A binder at this site had to cover a patch of aromatic and aliphatic side chains while accommodating the charged and polar groups around it. The target was a DUF1801 domain-containing protein from an Anaerolineales bacterium, and the starting binder was a helical miniprotein of 77 residues. All structures and binding effects described here were computed, not measured in a laboratory.

Target sequence: MPDDQWLSTLQNLHDQDKTSREVSEAVEKAPNPADHAALLLRQCRTHELLRQVQKIMLNGGGVLKIYDKTNEYDEAIVLMWKGPISAAQKPKSLKDVEHFISVGANGKGVWVNDALLSEPTAEALKTAILTVCKQLPTKANRK

Starting binder: MSPEERARKRDELVEEFLRLLEEYQKAGFPSNKIYKEMRKKSPLLSALFLHYKFGGGSLEAIMASADKVLKDDEEDQ

Computed backbone of the complex, before any changes:
Amino acid sequence: MPDDQWLSTLQNLHDQDKTSREVSEAVEKAPNPADHAALLLRQCRTHELLRQVQKIMLNGGGVLKIYDKTNEYDEAIVLMWKGPISAAQKPKSLKDVEHFISVGANGKGVWVNDALLSEPTAEALKTAILTVCKQLPTKANRK
Amino acid sequence: MSPEERARKRDELVEEFLRLLEEYQKAGFPSNKIYKEMRKKSPLLSALFLHYKFGGGSLEAIMASADKVLKDDEEDQ
């Protein structure tokens, strides 16, 4: 193999790697805060998990809403309801909301109500949601 | 209720909300505790707090949210 061909091959490999790395870095930097928050909430399976809470614990009651660019979060998914968990109702307005579980993402990470997850994973989110649910009033806990 | 009466009640609600919000934030209350304390005083205050928490925090946004809270309260009666 001639020296010129050898050197050109090495240069092409360098240039291809540089271009590939520049594209990868641009992709990693590309998400605006809202896109990054949405990716974190999806990584945690947030909508699926909150819908399961709604179906199982609230017997389909309450309402599940998505909020963008809130005061505290770049995106949040919030389960809201009126009444006890065994007879949860859909609130007619925010005045009727008595309980909520909010899962929001911002620059610090993923929050369940006021608690920052140790990592943005579905397992951490499940644990945090269960902690919140165990603190809710029930007929057995009404004292 | 008349528009003038609603505007007066809105201004009173916003004034009380902002006073309580400042007091609770200075006390270091997390967001869920602020919500619970406001709900103890009035479901109108807690509704305004939820609008604030999940919406805009400017005075203009808070005033608009208070108008909506009062409008929703009228429709419930």
């Amino acid at each position: 193999m001639p020296d010129d061909q050898w050197l050109s091959t090495l240069q092409n490999l360098h240039d291809q790697d540089k271009t590939s790395r520049e594209v990868s870095e641009a992709v990693e930097k590309a998400p605006n805060p809202a896109d990054h928050a949405a990716l974190l909430l999806r990584q945690c399976r947030t909508h699926e998990l909150l819908r399961q809470v709604q179906k199982i614990m609230l017997n389909g009651g309450g309402v599940l809403k998505i909020y963008d660019k809130t005061n505290e979060y770049d995106e949040a998914i919030v389960l809201m309801w009126k009444g006890p968990i065994s007879a949860a109702q859909k609130p007619k307005s925010l005045k009727d909301v008595e309980h909520f579980i909010s899962v929001g993402a911002n620059g610090k990470g993923v929050w369940v109500n006021d608690a920052l997850l140790s990592e943005p994973t579905a397992e951490a989110l499940k644990t945090a949601i269960l902690t919140v649910c165990k603190q809710l009033p029930t007929k057995a806990n009404r004292k | 209720m008349s528009p003038e009466e609603r505007a007066r009640k809105r201004d009173e609600l916003v004034e009380e909300f902002l006073r309580l919000l400042e007091e609770y934030q200075k006390a270091g209350f997390p967001s869920n505790k602020i919500y619970k304390e406001m709900r103890k005083k009035s479901p109108l205050l807690s509704a305004l707090f939820l609008h604030y928490k999940f919406g805009g925090g400017s005075l203009e946004a808070i005033m608009a949210s208070a108008d909506k809270v009062l409008k929703d309260d009228e429709e419930d009666q």

Mutations refer to binder residues. Each mutant was built on and compared with the working design, the best one up to that point.

His51 to Phe, in helix 3, gave a predicted loss. Both rings lay against target Leu94, so the more hydrophobic one found no new partner, while binder Asp73 loosened its packing with target Lys95.

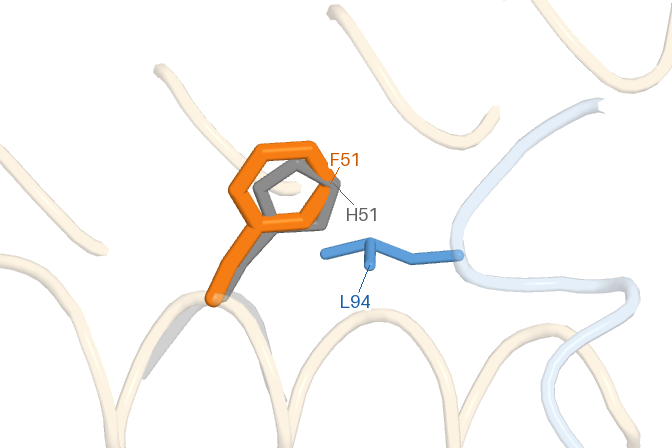
His51 to Phe beside target Leu94, with the old side chain gray, the new one orange and the target's residues blue. Here and below, any dashes link polar atoms that lie close in one sampled model; some don't hold up in repeat predictions, and the text doesn't count them.

Arg39 to Trp, in helix 2, also produced a predicted loss. Arginine had formed a salt bridge with target Glu98 and a hydrogen bond to the backbone of target Lys95. Tryptophan still touched Glu98 but made neither bond, suggesting that bulk could not replace a charged donor.

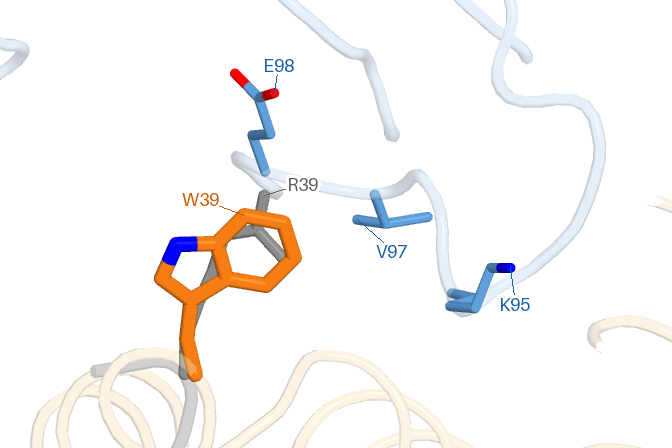
Arg39 to Trp with target Lys95, Val97 and Glu98.

Phe54 to Leu caused a large predicted loss. The ring, in helix 3, had rested against Tyr67, Val78 and Ser102 on the target's strands. Leucine reached only Tyr67, and packing weakened elsewhere too, as though the ring helped seat the whole helix.

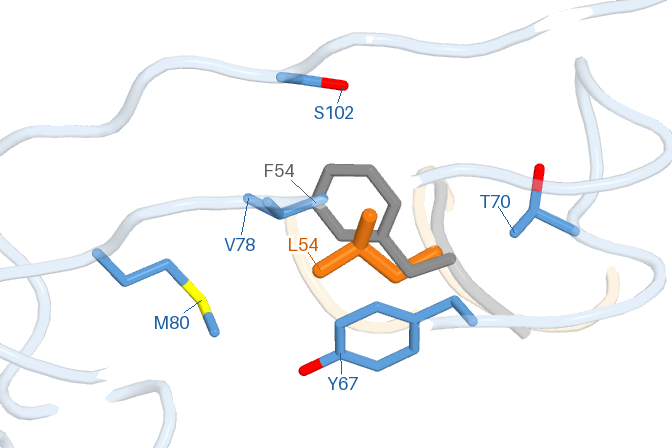
Phe54 to Leu with target Tyr67, Val78 and Ser102.

A large predicted loss followed Lys53 to Glu. The salt bridge to target Glu72 gave way to a probably repulsive pairing of like charges, and contact with target Phe100 disappeared. A backbone hydrogen bond to target Asn71 moved from binder Gly55 to position 53.

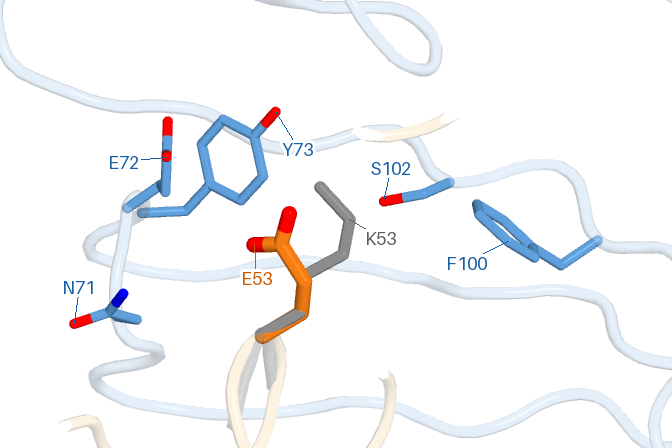
Lys53 to Glu with target Asn71, Glu72 and Phe100.

With Phe54 to Gln, the predicted loss was again large. The complex could not be modelled reliably, so the new contacts were unknown, but a polar amide would be a poor match for this largely nonpolar surface.

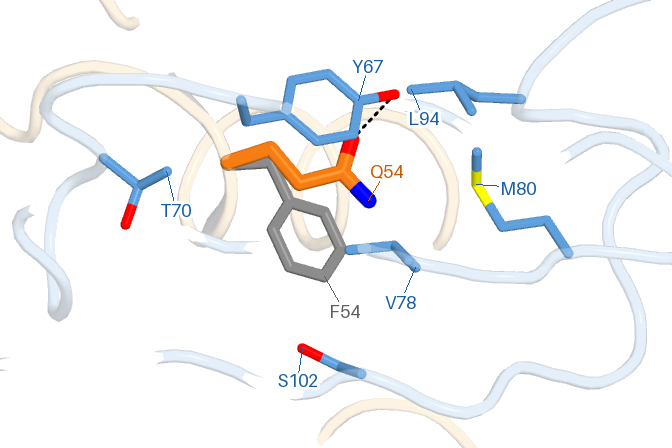
Phe54 to Gln with target Tyr67, Val78 and Ser102.

Asn32 to Gln, Phe54 to Met and Asp76 to Glu together brought a large predicted loss. Gln32 added a hydrogen bond to target Asn113, and Glu76 one to target Ser93. Methionine kept target Tyr67 and Val78 but missed Ser102. The earlier results at position 54 made removal of the ring a plausible cause, although this mutant did not isolate it.

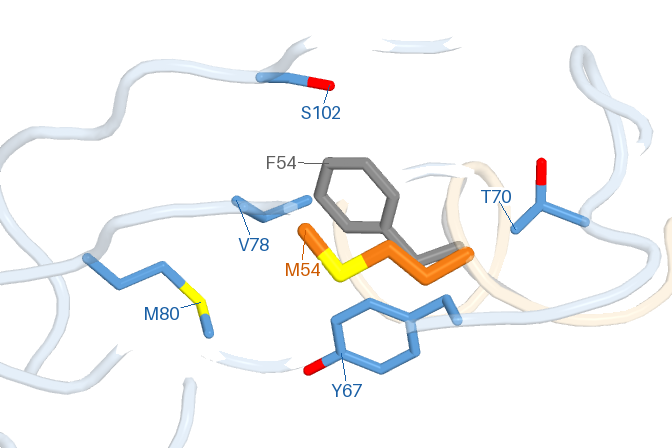
Phe54 to Met with target Tyr67, Val78 and Ser102.

Pro30 to Lys, in the loop before helix 2, yielded a predicted gain and entered the working design. Both residues touched target Asp114, and no salt bridge appeared, so the contacts did not explain the result. A positive charge near that carboxylate may have helped.

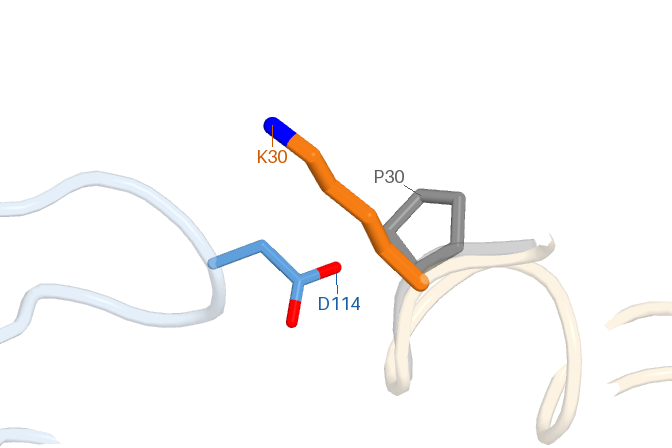
Pro30 to Lys beside target Asp114.

Combining Lys33 to Arg, Arg39 to His and Leu50 to Phe led to a predicted loss. Phe50 kept leucine's contacts with target Leu94, Val97 and Phe100 and extended to Tyr67 and Met80, while Arg33 had no lasting partner. His39 only grazed target Val97, giving up arginine's salt bridge and hydrogen bond as tryptophan had. That may have outweighed any benefit of the broader packing.

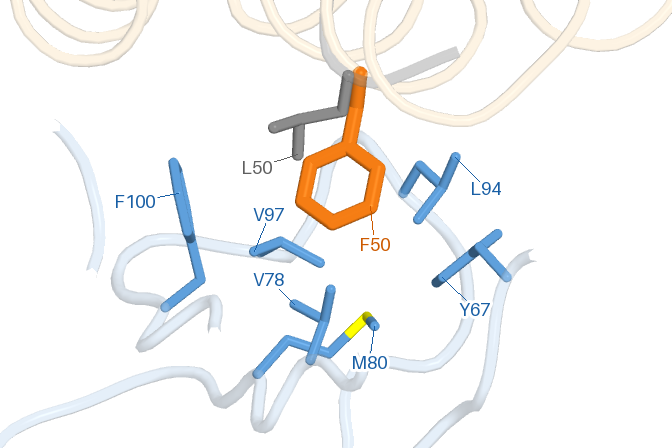
Leu50 to Phe with target Tyr67, Met80, Leu94, Val97 and Phe100.

Tyr35 to Phe, in helix 2, gave a predicted gain and was carried forward. Removing the hydroxyl cost a hydrogen bond to the backbone of target Val97, but the ring now lay against Val97 and Glu98 as well as Phe100. Binder Ser31 gained a hydrogen bond to target Asp114, and Arg39 packed against target Glu98. The closer fit was apparently worth more than the hydroxyl's bond.

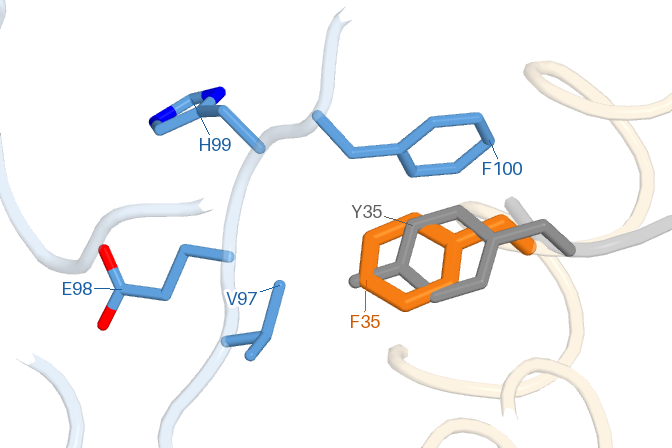
Tyr35 to Phe with target Val97, Glu98 and Phe100.

Lys53 to Ala resulted in a predicted loss. Alanine made a backbone hydrogen bond to target Asn71 but gave up the contacts with target Glu72 and Phe100, and binder Ser31 switched a hydrogen bond from target Asp114 to Glu72. The penalty was milder than with glutamate, consistent with removing an attraction without adding a repulsion.

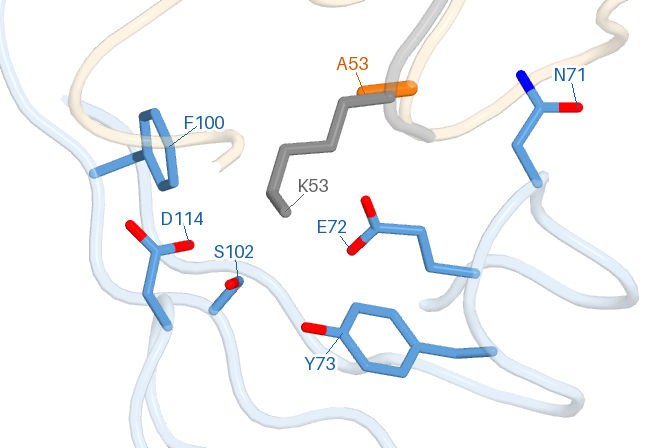
Lys53 to Ala with target Asn71, Glu72 and Phe100.

The mutant carrying Asn32 to Gln, Ser65 to Ala and Asp73 to Tyr showed a predicted gain and became the working design. Asn32 had by then only brushed the target, whereas the longer glutamine lay against target Phe100 and Asn113 and hydrogen-bonded to the backbone of the former and to the latter. In helix 4, position 65 stayed out of contact, and Tyr73 gave up aspartate's salt bridge to target Lys95. Gln32 seemed the likeliest contributor, but it was never tested alone.

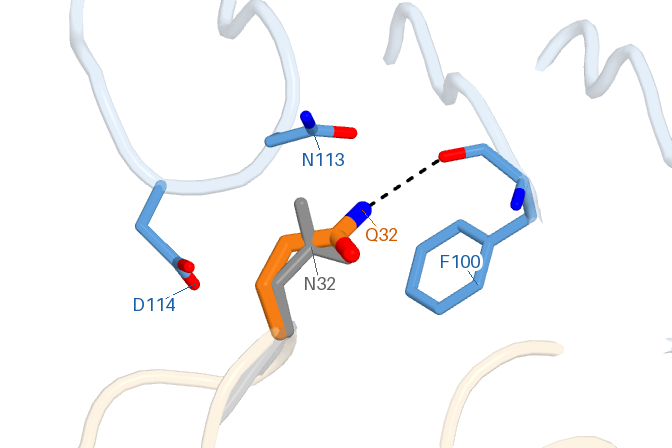
Asn32 to Gln with target Phe100, Asn113 and Asp114.

Lys68 to Gln made no appreciable predicted difference and was not kept. Neither side chain at this helix 4 position engaged the target.

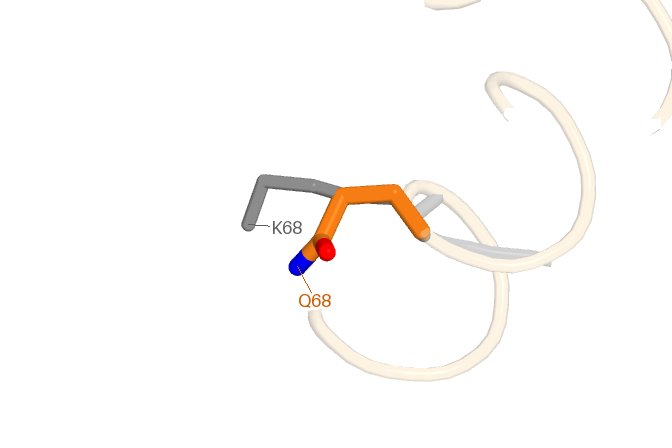
Lys68 to Gln, with no target residue near enough to be drawn.

Gly55 to Asn, in the loop after helix 3, was likewise predicted to be neutral and was set aside. Asparagine touched target Tyr67, and binder Lys53 took over glycine's backbone hydrogen bond to target Asn71, perhaps making an even exchange.

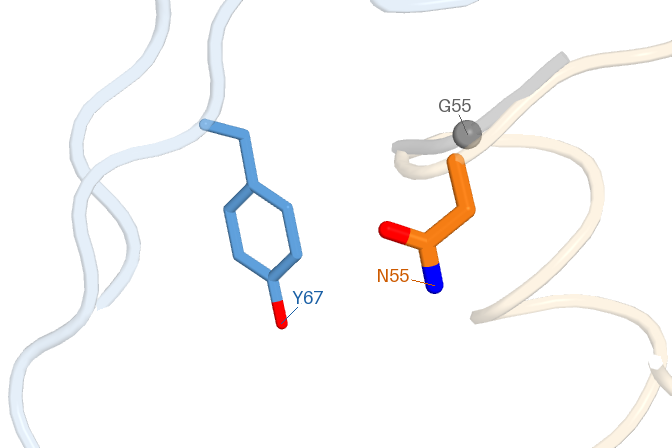
Gly55 to Asn beside target Tyr67.

Ser31 to Glu, Gly55 to Pro and Tyr73 to Trp jointly incurred a predicted loss. Glu31 gained packing and a hydrogen bond to target Ser102, but placed a negative charge near target Glu72 and Asp114. Pro55 touched target Tyr67 in place of bonding to Asn71, and binder Tyr52 also lost its hold on Asn71, although Gly57 formed a backbone bond there. Trp73 rested against target Lys95. Either charge repulsion or the rearranged loop could have been responsible.

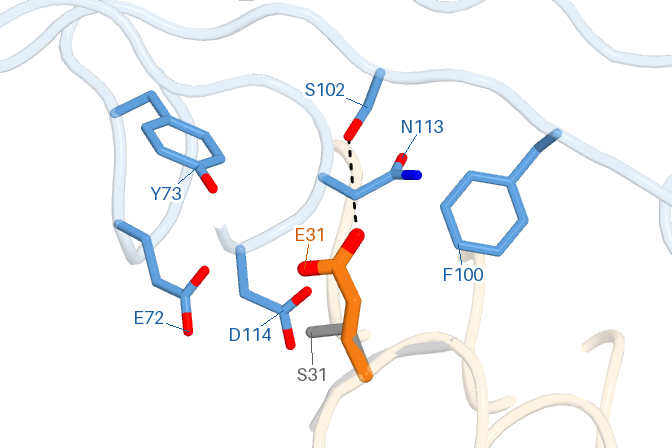
Ser31 to Glu with target Glu72, Ser102 and Asp114.

Tyr52 to Phe, Lys53 to Ile and Phe54 to Met, all in helix 3, amounted to a predicted loss. Phe52 could not hydrogen-bond to target Asn71, and Ile53 traded the salt bridge to target Glu72 for contact with Phe100. Met54 fell short of target Phe100 and Ser102, both of which the ring had reached in the working design.

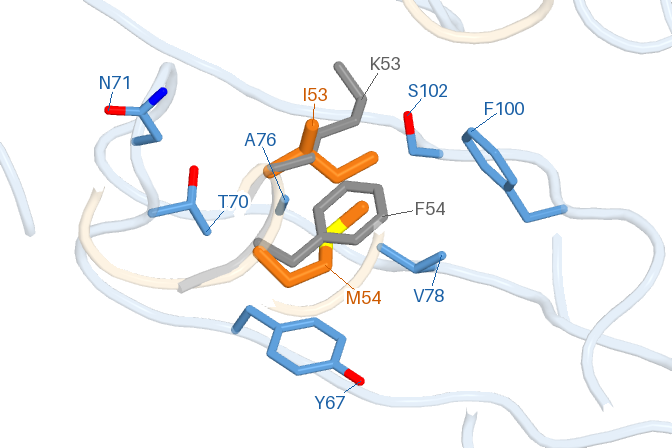
Phe54 to Met and Lys53 to Ile with target Tyr67, Val78, Phe100 and Ser102.

Tyr52 to Phe, Leu59 to Tyr and Met63 to Lys left predicted binding essentially unchanged and were not retained. Phe52 still touched target Asn71 without the hydrogen bond, and positions 59 and 63 remained off the interface. The hydroxyl therefore seemed dispensable, pointing to positions 53 and 54 as the source of the preceding loss.

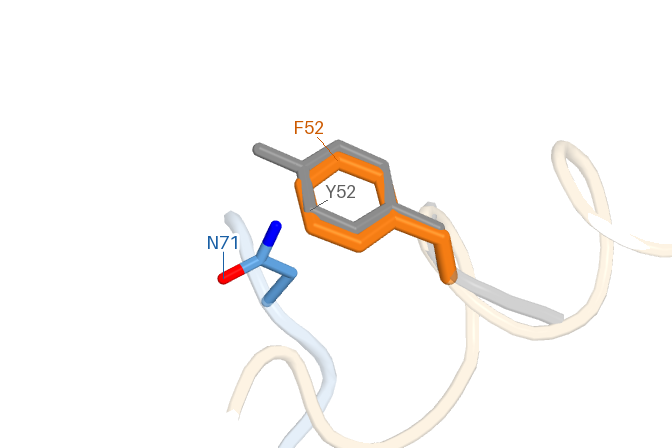
Tyr52 to Phe beside target Asn71.

The best design overall carried Pro30 to Lys, Asn32 to Gln, Tyr35 to Phe, Ser65 to Ala and Asp73 to Tyr. It showed a large predicted gain over the starting binder, and its interface was modelled with confidence.

Final binder: MSPEERARKRDELVEEFLRLLEEYQKAGFKSQKIFKEMRKKSPLLSALFLHYKFGGGSLEAIMAAADKVLKDYEEDQ

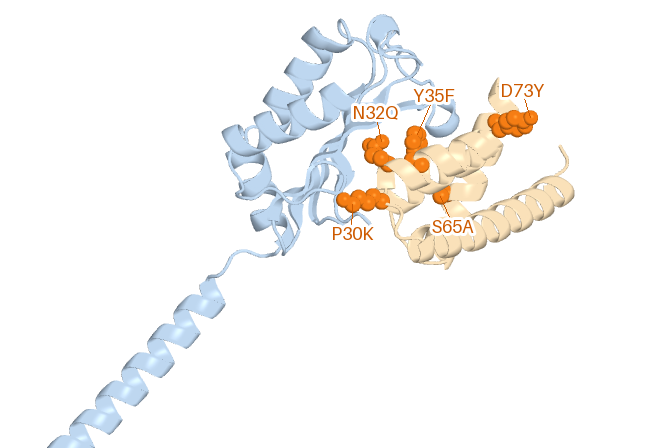
The final complex, with the target pale blue, the binder pale orange and the side chains that differ from the start shown as orange spheres.

The predictions favored a hydrophobic core held between complementary polar contacts. In the core, binder Phe54 covered target Tyr67, Val78, Phe100 and Ser102, while Phe35 and Leu50 shared target Val97 and Phe100. At the edges, they favored Arg39 against target Glu98 and the nearby backbone, Lys53 against target Glu72, and Lys30 near target Asp114. Histidine was preferred to phenylalanine at position 51. With less certainty, they supported a long amide at 32 and a small uncharged donor at 31. Changes away from the interface offered no evident benefit. The changes to avoid were replacing the ring at 54 with an aliphatic or polar side chain, removing the positive charge at 39 or 53, and placing a carboxylate beside target Glu72.